Researcher: The target is a WYL domain-containing protein from Alphaproteobacteria, with this sequence: MLTTITNAIATQSRLSISYDPGMRIIEPHAIGYSKDGNILIRAYQTEGVSASGEHENWKLFRLDRLIVANDNGQHFDGPRPDYKKGDKAMKGGIIAEL

The starting binder is an antibody Fv: VH: QVQLQESGAGLVKPSETLSLTCGVAGGSISGYWWSWIRQPPGKGLEWIGEINHDGTTFYNPSLKSRVTISVDTSKSQFSLKLSSVTAADTAVYYCARTAQLLGSGPTLDYWGQGTLVTVSS VL: DIQMTQSPSILSASVGDRVTITCRASQSLFGLLAWYQQKPGKAPTLVIYDASTLQSGVPSRFSGTESGTEFTLTISSLQPDDFATYYCQQTLSRIMTFGQGTKLEIK

This is the structural model for those sequences.
Amino acid sequence: MLTTITNAIATQSRLSISYDPGMRIIEPHAIGYSKDGNILIRAYQTEGVSASGEHENWKLFRLDRLIVANDNGQHFDGPRPDYKKGDKAMKGGIIAEL
Amino acid sequence: QVQLQESGAGLVKPSETLSLTCGVAGGSISGYWWSWIRQPPGKGLEWIGEINHDGTTFYNPSLKSRVTISVDTSKSQFSLKLSSVTAADTAVYYCARTAQLLGSGPTLDYWGQGTLVTVSS
Amino acid sequence: DIQMTQSPSILSASVGDRVTITCRASQSLFGLLAWYQQKPGKAPTLVIYDASTLQSGVPSRFSGTESGTEFTLTISSLQPDDFATYYCQQTLSRIMTFGQGTKLEIK
Repeated sequence: MLTTITNAIATQSRLSISYDPGMRIIEPHAIGYSKDGNILIRAYQTEGVSASGEHENWKLFRLDRLIVANDNGQHFDGPRPDYKKGDKAMKGGIIAEL
Repeated sequence: QVQLQESGAGLVKPSETLSLTCGVAGGSISGYWWSWIRQPPGKGLEWIGEINHDGTTFYNPSLKSRVTISVDTSKSQFSLKLSSVTAADTAVYYCARTAQLLGSGPTLDYWGQGTLVTVSS
Repeated sequence: DIQMTQSPSILSASVGDRVTITCRASQSLFGLLAWYQQKPGKAPTLVIYDASTLQSGVPSRFSGTESGTEFTLTISSLQPDDFATYYCQQTLSRIMTFGQGTKLEIK
């Protein structure tokens, strides 16, 4: 699963993920360690469920809460306009980023 | 070649503070994380914690209340303080560099030779 | 709190043997596991990272695999230099933990 996410960042590929409460389509932008030592994924959600009701927006996912991640053959053109390198949520070190 | 060397007192009295310094030669302290690991005689490895060059730390929860790791980039050193020691803290103490390759997890790729610290009256 | 359990604690083997050391995690690690070798009186050295990637300079007789929460280190033809203690380490959390070690002894 980690390799799937890091490859998707490198190739700018969309992922279909299972993340409570259901399925989502995301554009992964960064993956790294939080200040608490957990691995987080910064991604823009384009489709799917949302616990917050925001079905298209920036999201921060925990790797250990992902059930499934699949490359669906779709790509995105580049970082979304609000994206910034050096994600401040990833104080424990960045694994990969756009 | 990066080289790490532990230094400090080899004998510490119970209830006092264990204090070690790791000198880093042949490379930069910036851009890496720096770990302390210990090994009681005849026992396994225990990760104590680590520090980034900017002062961000992670500590083993079982030791967190007694541990302070610090870095001095001007001296190319980082240090360990472990307070309120008992005989259970007798161990070989290692310092190590934590490296992270792009797309990979962290690794302890360079280690010091280790120094024995004995806690005894 | 990610617990790492190694088995066996002690493994006796002869030069030329194929040996397998096992590490089990209390949860999925997503391949974030490293293996270290430690010879008596020496610091550990990195053997494998990310479950299966050999560190530079490590002989090709070493290999690592992941299946679910089980990780294996295999030495395909044991050499005299390979008698050592081996530790796994999880790196899923930045608060890292080691397994308790496996001592590989000459039979």

Where does it sit?

Modeller: The modelled site spans strands and loops around target Tyr33 to Ile39 and Lys91 to Glu97, plus neighbouring helices. Numbering runs sequentially along each chain rather than following an antibody scheme. All structures and binding outcomes here are computational estimates, not measurements.

Researcher: What happens with heavy Phe58 to Tyr and light Leu32 to Tyr?

Modeller: Predicted binding is far weaker. In the starting design, our baseline, heavy Phe58 rests against target Lys35, Gly37 and Gly92, while light Leu32 meets target Leu2. The mutant cannot be placed reliably, so its contacts are unknown, and neither tyrosine can be singled out.

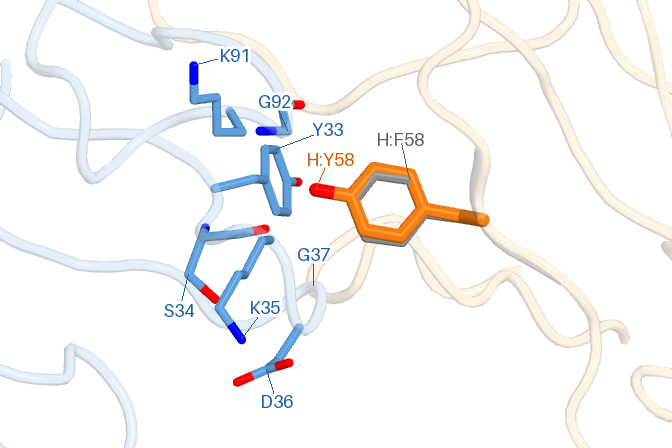
Heavy Phe58 to Tyr is overlaid on the baseline pose near target Lys35, Gly37 and Gly92, with the old side chain gray, the new one orange and target residues blue. Throughout, dashed lines are the polar contacts of just the one model drawn; the discussion ignores those that don't recur across predictions.

Researcher: And heavy Trp33 to Ser with heavy Phe58 to Lys?

Modeller: This pair ranks far worse than the baseline, with no dependable pose. Both original rings lie against target Gly92. Glycine leaves its backbone open to a flat ring, so losing that cover may be the cost.

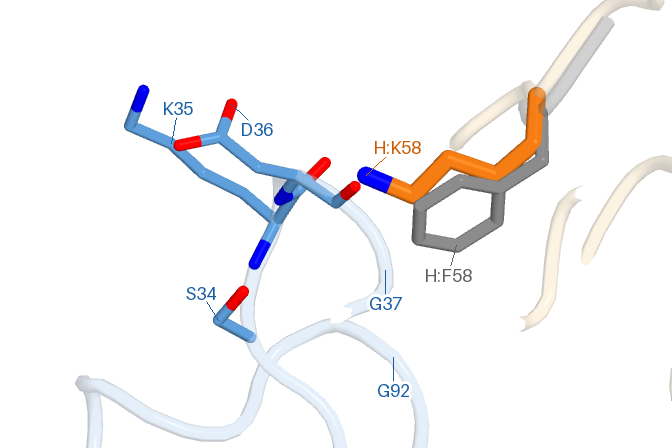
Heavy Phe58 to Lys is overlaid on the baseline pose beside target Lys35, Gly37 and Gly92.

Researcher: What about heavy Leu102 to Trp?

Modeller: Predicted binding is far stronger, and this mutant becomes the baseline. The leucine, in CDR-H3, only grazes target Ile95 and Ala96. Tryptophan settles against target Ala96 and reaches Thr6 and Ala10 on a helix. Its broad ring probably suits these small side chains, bridging helix and strand where leucine falls short.

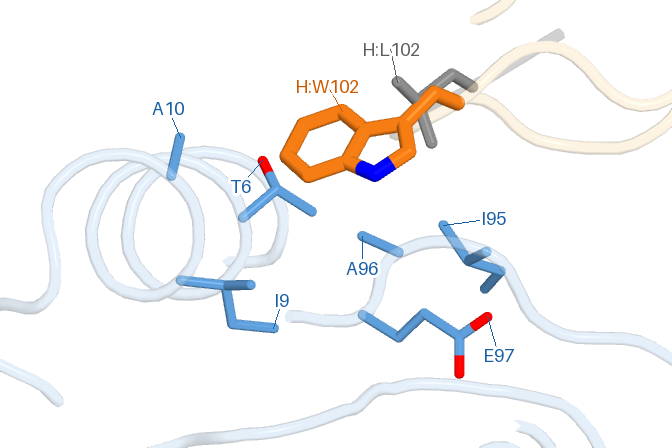
Heavy Leu102 to Trp is shown with target Thr6, Ala10 and Ala96.

Researcher: How does heavy Gln100 to Phe fare?

Modeller: It ranks worse, so the baseline stands. Glutamine skims target Tyr33, Ile94 and Ile95, whereas phenylalanine presses against Tyr33 and Gly93. Heavy Trp102 gains target Ile9 and a hydrogen bond to the Glu97 backbone. However, light Phe30 trades target Leu63 and Asp64 for Leu2, and light Thr91 loses its backbone hydrogen bond to target Tyr33. The light-chain losses may outweigh the gains.

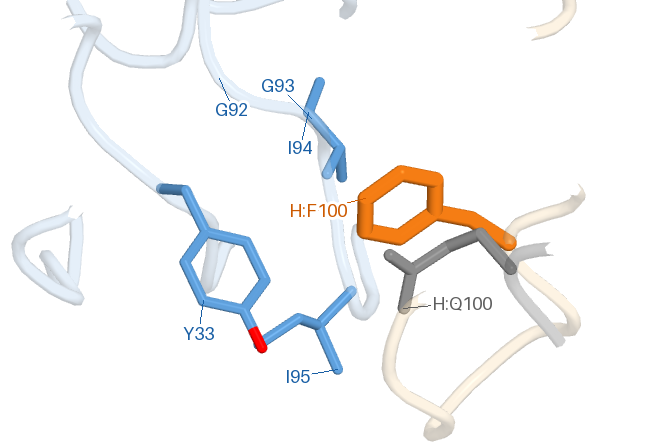
Heavy Gln100 to Phe is shown with target Tyr33, Gly93, Ile94 and Ile95.

Researcher: What does heavy Phe58 to Asn do?

Modeller: It is predicted to be severely damaging. In the baseline, this CDR-H2 ring covers target Lys35, Asp36, Gly37 and Gly92; with asparagine, no convincing pose emerges. This single mutation suggests that a small polar amide cannot replace the ring's broad surface.

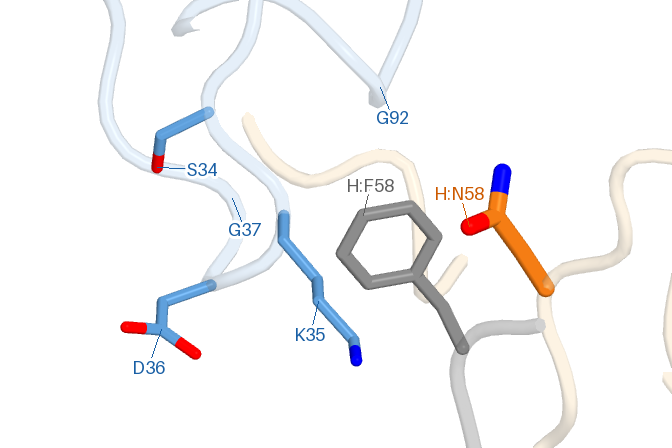
Heavy Phe58 to Asn is shown beside target Lys35, Asp36, Gly37 and Gly92.

Researcher: And light Leu32 to Pro?

Modeller: Predicted binding is weaker than the baseline's. Either residue at this CDR-L1 position contacts target Leu2. Light Phe30 gains a backbone hydrogen bond with that leucine, while heavy Trp102 loses target Thr6. Proline may constrain the loop, but the contacts do not clearly explain the decline.

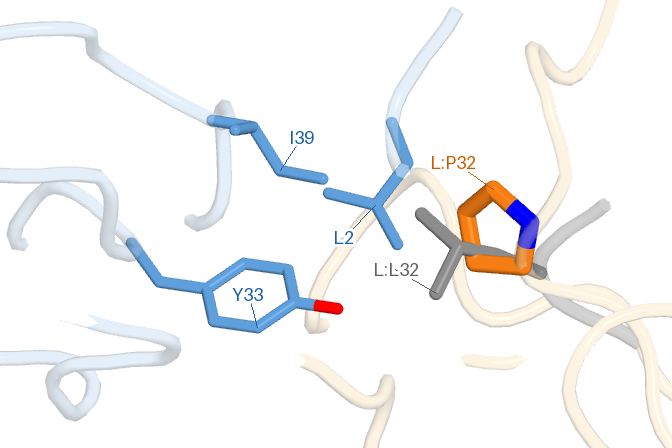
Light Leu32 to Pro is shown with target Leu2, Tyr33 and Ile39.

Researcher: Consider heavy Phe58 to Arg, heavy Ser104 to Arg, light Thr91 to Arg and light Ser93 to Asn.

Modeller: That mutant ranks far worse, and its placement is uncertain. The original serines make only glancing contact, heavy Ser104 with target Ile95 and light Ser93 with target Tyr33 and Gly37. Light Thr91 bonds to target Tyr33 through its backbone. Losing heavy Phe58 could be enough, though the bulky, charged arginines may also fit poorly.

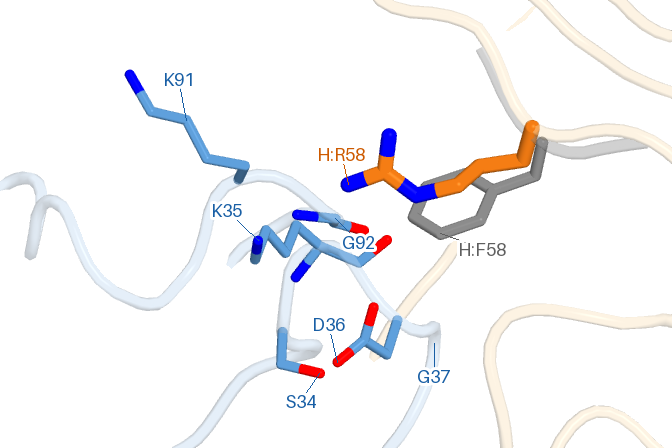
Heavy Phe58 to Arg is overlaid on the baseline pose near target Lys35, Asp36 and Gly92.

Researcher: What about heavy Gly105 to Lys, light Phe30 to Trp, light Ser93 to Arg and light Arg94 to Leu?

Modeller: Together they are predicted to be highly damaging, leaving no trustworthy pose. In the baseline, heavy Gly105 brushes target Tyr33, and light Phe30 contacts target Met1, Leu63 and Asp64. Light Arg94 lies along target Tyr33 and Gly37, hydrogen bonding to the backbones of Gly37 and Gly92. Crowding and lost bonding are both plausible causes.

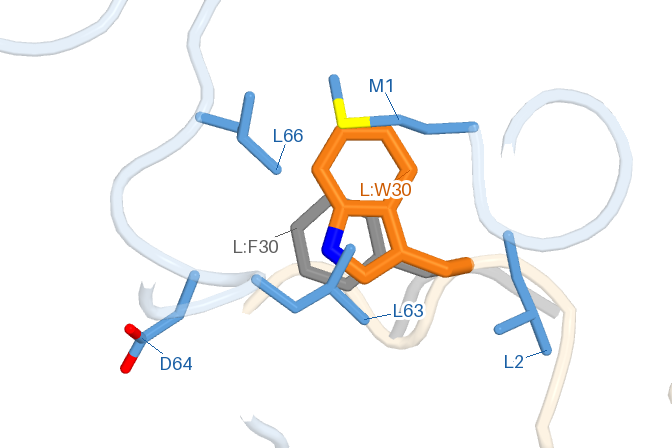
Light Phe30 to Trp is overlaid on the baseline pose near target Met1, Leu63 and Asp64.

Researcher: How about heavy Thr56 to Ile with heavy Ser104 to His?

Modeller: The pair ranks better, and both mutations join the baseline. Isoleucine sits against target Lys91, which threonine hardly reaches, perhaps exploiting lysine's nonpolar stem. Histidine, like serine, only skims target Ile95. Heavy Trp102 also exchanges target Thr6 for Ile9. Neither mutation can take the credit alone.

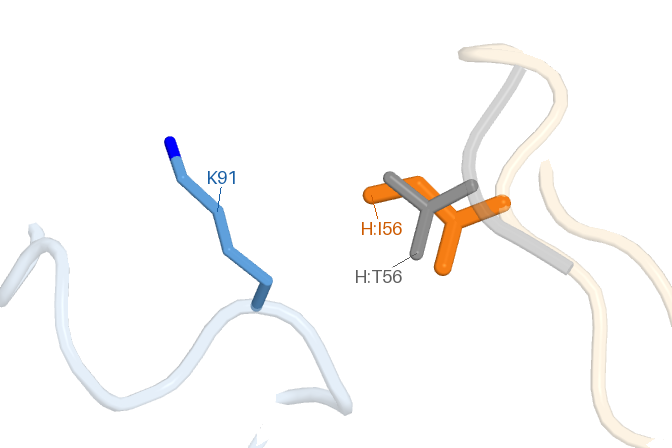
Heavy Thr56 to Ile is shown beside target Lys91.

Researcher: What follows from light Arg94 to Asp?

Modeller: Predicted binding becomes far weaker, with no reliable pose. Aspartate in this CDR-L3 position is probably too short to reproduce arginine's contacts with target Tyr33 and Gly37, and its side chain cannot donate a hydrogen bond to the Gly92 backbone. Nearby target Asp36 might also repel it.

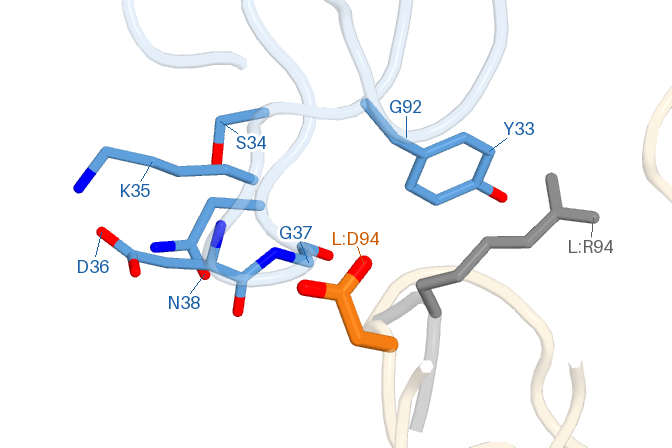
Light Arg94 to Asp is overlaid on the baseline pose near target Tyr33, Asp36, Gly37 and Gly92.

Researcher: And heavy Phe58 to Ile with light Asp50 to Phe?

Modeller: This mutant ranks far worse than the baseline and cannot be positioned with confidence. Light Asp50, in CDR-L2, has no consistent target contact. That makes losing the ring over target Lys35 to Gly37 and Gly92 the likelier cause, though the effects are not separated.

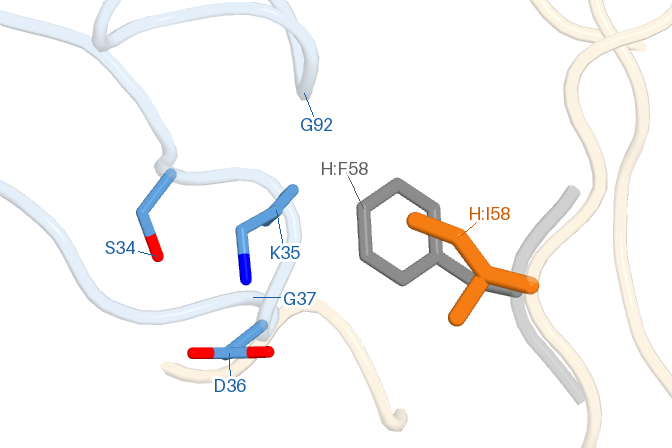
Heavy Phe58 to Ile is overlaid on the baseline pose beside target Lys35, Gly37 and Gly92.

Researcher: Suppose heavy Phe58 to Ile comes with light Phe30 to Met instead.

Modeller: Predicted binding is again far weaker. Isoleucine merely grazes target Lys35 and Gly92, giving up Asp36 and Gly37. Methionine keeps target Met1 and Leu63 but loses Asp64, while heavy Trp33 gains target Lys91. Both replacements are hydrophobic, so ring shape seems to matter at one or both positions.

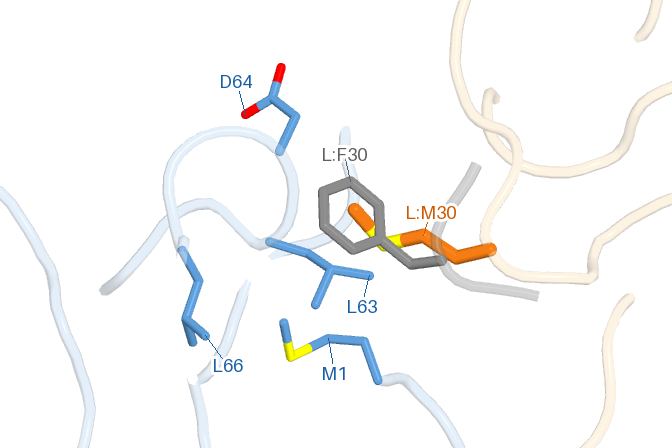
Light Phe30 to Met is shown with target Met1, Leu63 and Asp64.

Researcher: What about heavy Gln100 to Phe, heavy Leu101 to Glu, heavy Leu108 to Met and light Leu92 to Phe?

Modeller: The combination is predicted to be advantageous and becomes the baseline. Heavy Gln100 contacts target Ile95, whereas phenylalanine spans Tyr33, Gly93, Ile94 and Ile95. Light Phe92 rests on target Ile39, replacing leucine's faint contacts with Tyr33, Gly37, Ile39 and Leu63. Heavy position 101 still only brushes target Ile95, and heavy position 108 still lacks a steady partner. Light Phe30 loses target Met1, and light Arg94 its backbone bond with target Gly37.

Heavy Phe100 ranks worse as a lone mutation on an earlier baseline, so its value may depend on its surroundings. Here light Thr91 keeps its hydrogen bond and light Phe30 stays on target Leu63 and Asp64, but no single mutation can be credited.

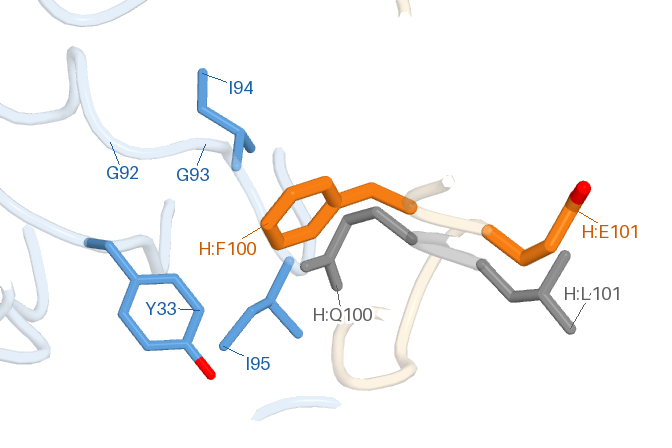
Heavy Gln100 to Phe and heavy Leu101 to Glu are shown with target Tyr33, Gly93, Ile94 and Ile95.

Researcher: Consider heavy Phe58 to Thr, heavy Trp102 to Arg, heavy Pro106 to Val and light Arg94 to Ile.

Modeller: They rank far worse, yielding no credible pose. In the baseline, heavy Trp102 covers target Ile9, Ala10 and Ala96 and hydrogen bonds to the Glu97 backbone, while heavy Pro106 meets target Tyr33. Arginine probably suits the tryptophan's nonpolar patch poorly, but losing heavy Phe58 or light Arg94 could also explain the drop.

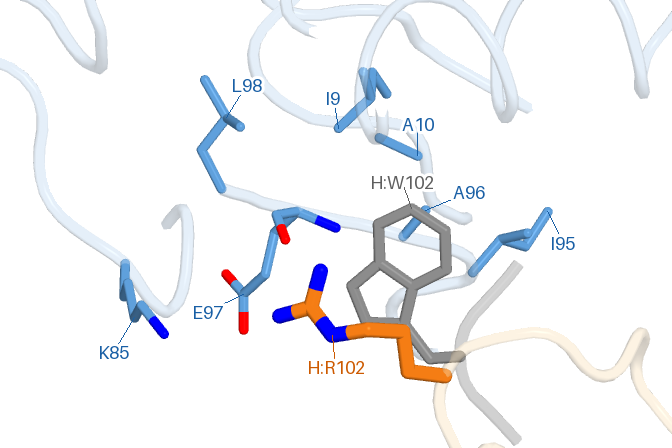
Heavy Trp102 to Arg is overlaid on the baseline pose near target Ile9, Ala10, Ala96 and Glu97.

Researcher: And heavy Phe100 to Thr with light Arg94 to Phe?

Modeller: Predicted binding is far weaker than the baseline's, and the pose is unresolved. Threonine is unlikely to span target Tyr33 and Gly93 to Ile95, and phenylalanine's side chain cannot supply arginine's hydrogen bond to target Gly92. Either loss could contribute.

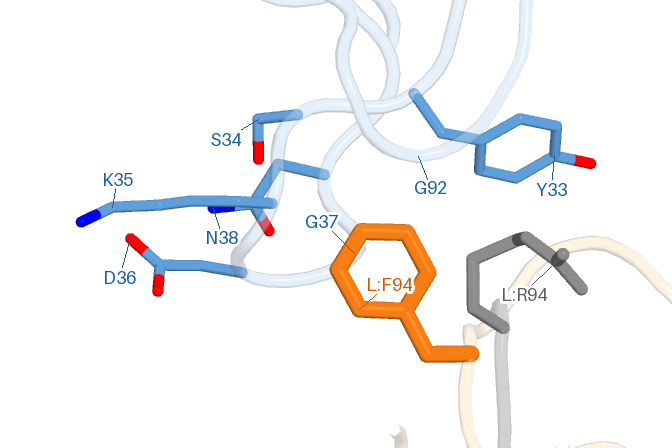
Light Arg94 to Phe is overlaid on the baseline pose near target Tyr33, Gly37 and Gly92.

Researcher: Which design ranks best overall?

Modeller: The one carrying heavy Ile56, Phe100, Glu101, Trp102, His104 and Met108, with light Phe92. It ranks far better than the start, and its interface is confidently predicted. Its sequence is: VH: QVQLQESGAGLVKPSETLSLTCGVAGGSISGYWWSWIRQPPGKGLEWIGEINHDGITFYNPSLKSRVTISVDTSKSQFSLKLSSVTAADTAVYYCARTAFEWGHGPTMDYWGQGTLVTVSS VL: DIQMTQSPSILSASVGDRVTITCRASQSLFGLLAWYQQKPGKAPTLVIYDASTLQSGVPSRFSGTESGTEFTLTISSLQPDDFATYYCQQTFSRIMTFGQGTKLEIK

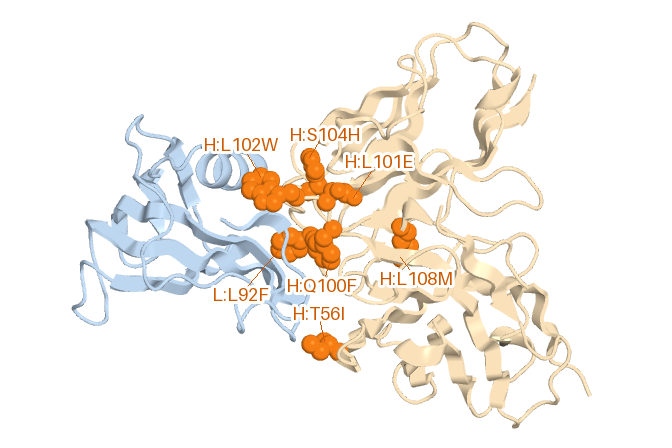
The whole final complex shows the target in pale blue and the binder in pale orange, with side chains that differ from the start as orange spheres.

Researcher: What does this target want from a binder?

Modeller: The predictions favor aromatic rings over its glycines and nonpolar patches. The clearest cases are heavy Phe58 against target Lys35, Gly37 and Gly92, and heavy Trp102 across target Ile9, Ala10 and Ala96. They also favor light Arg94, a long hydrogen-bond donor reaching the target Gly92 backbone. Heavy Phe100 over target Tyr33 and Gly93 to Ile95, and light Phe92 on target Ile39, are supported only within a combination.

Around these, heavy Trp33 and Pro106 and light Phe30 and Leu32 supply nonpolar contact, while backbone hydrogen bonds link heavy Gly103 to target Ile95 and light Thr91 to target Tyr33. The predictions argue against proline at light position 32, and above all against replacing heavy Phe58 or light Arg94. Every mutant lacking either ranks far worse, although only heavy Asn58 and light Asp94 are seen in isolation.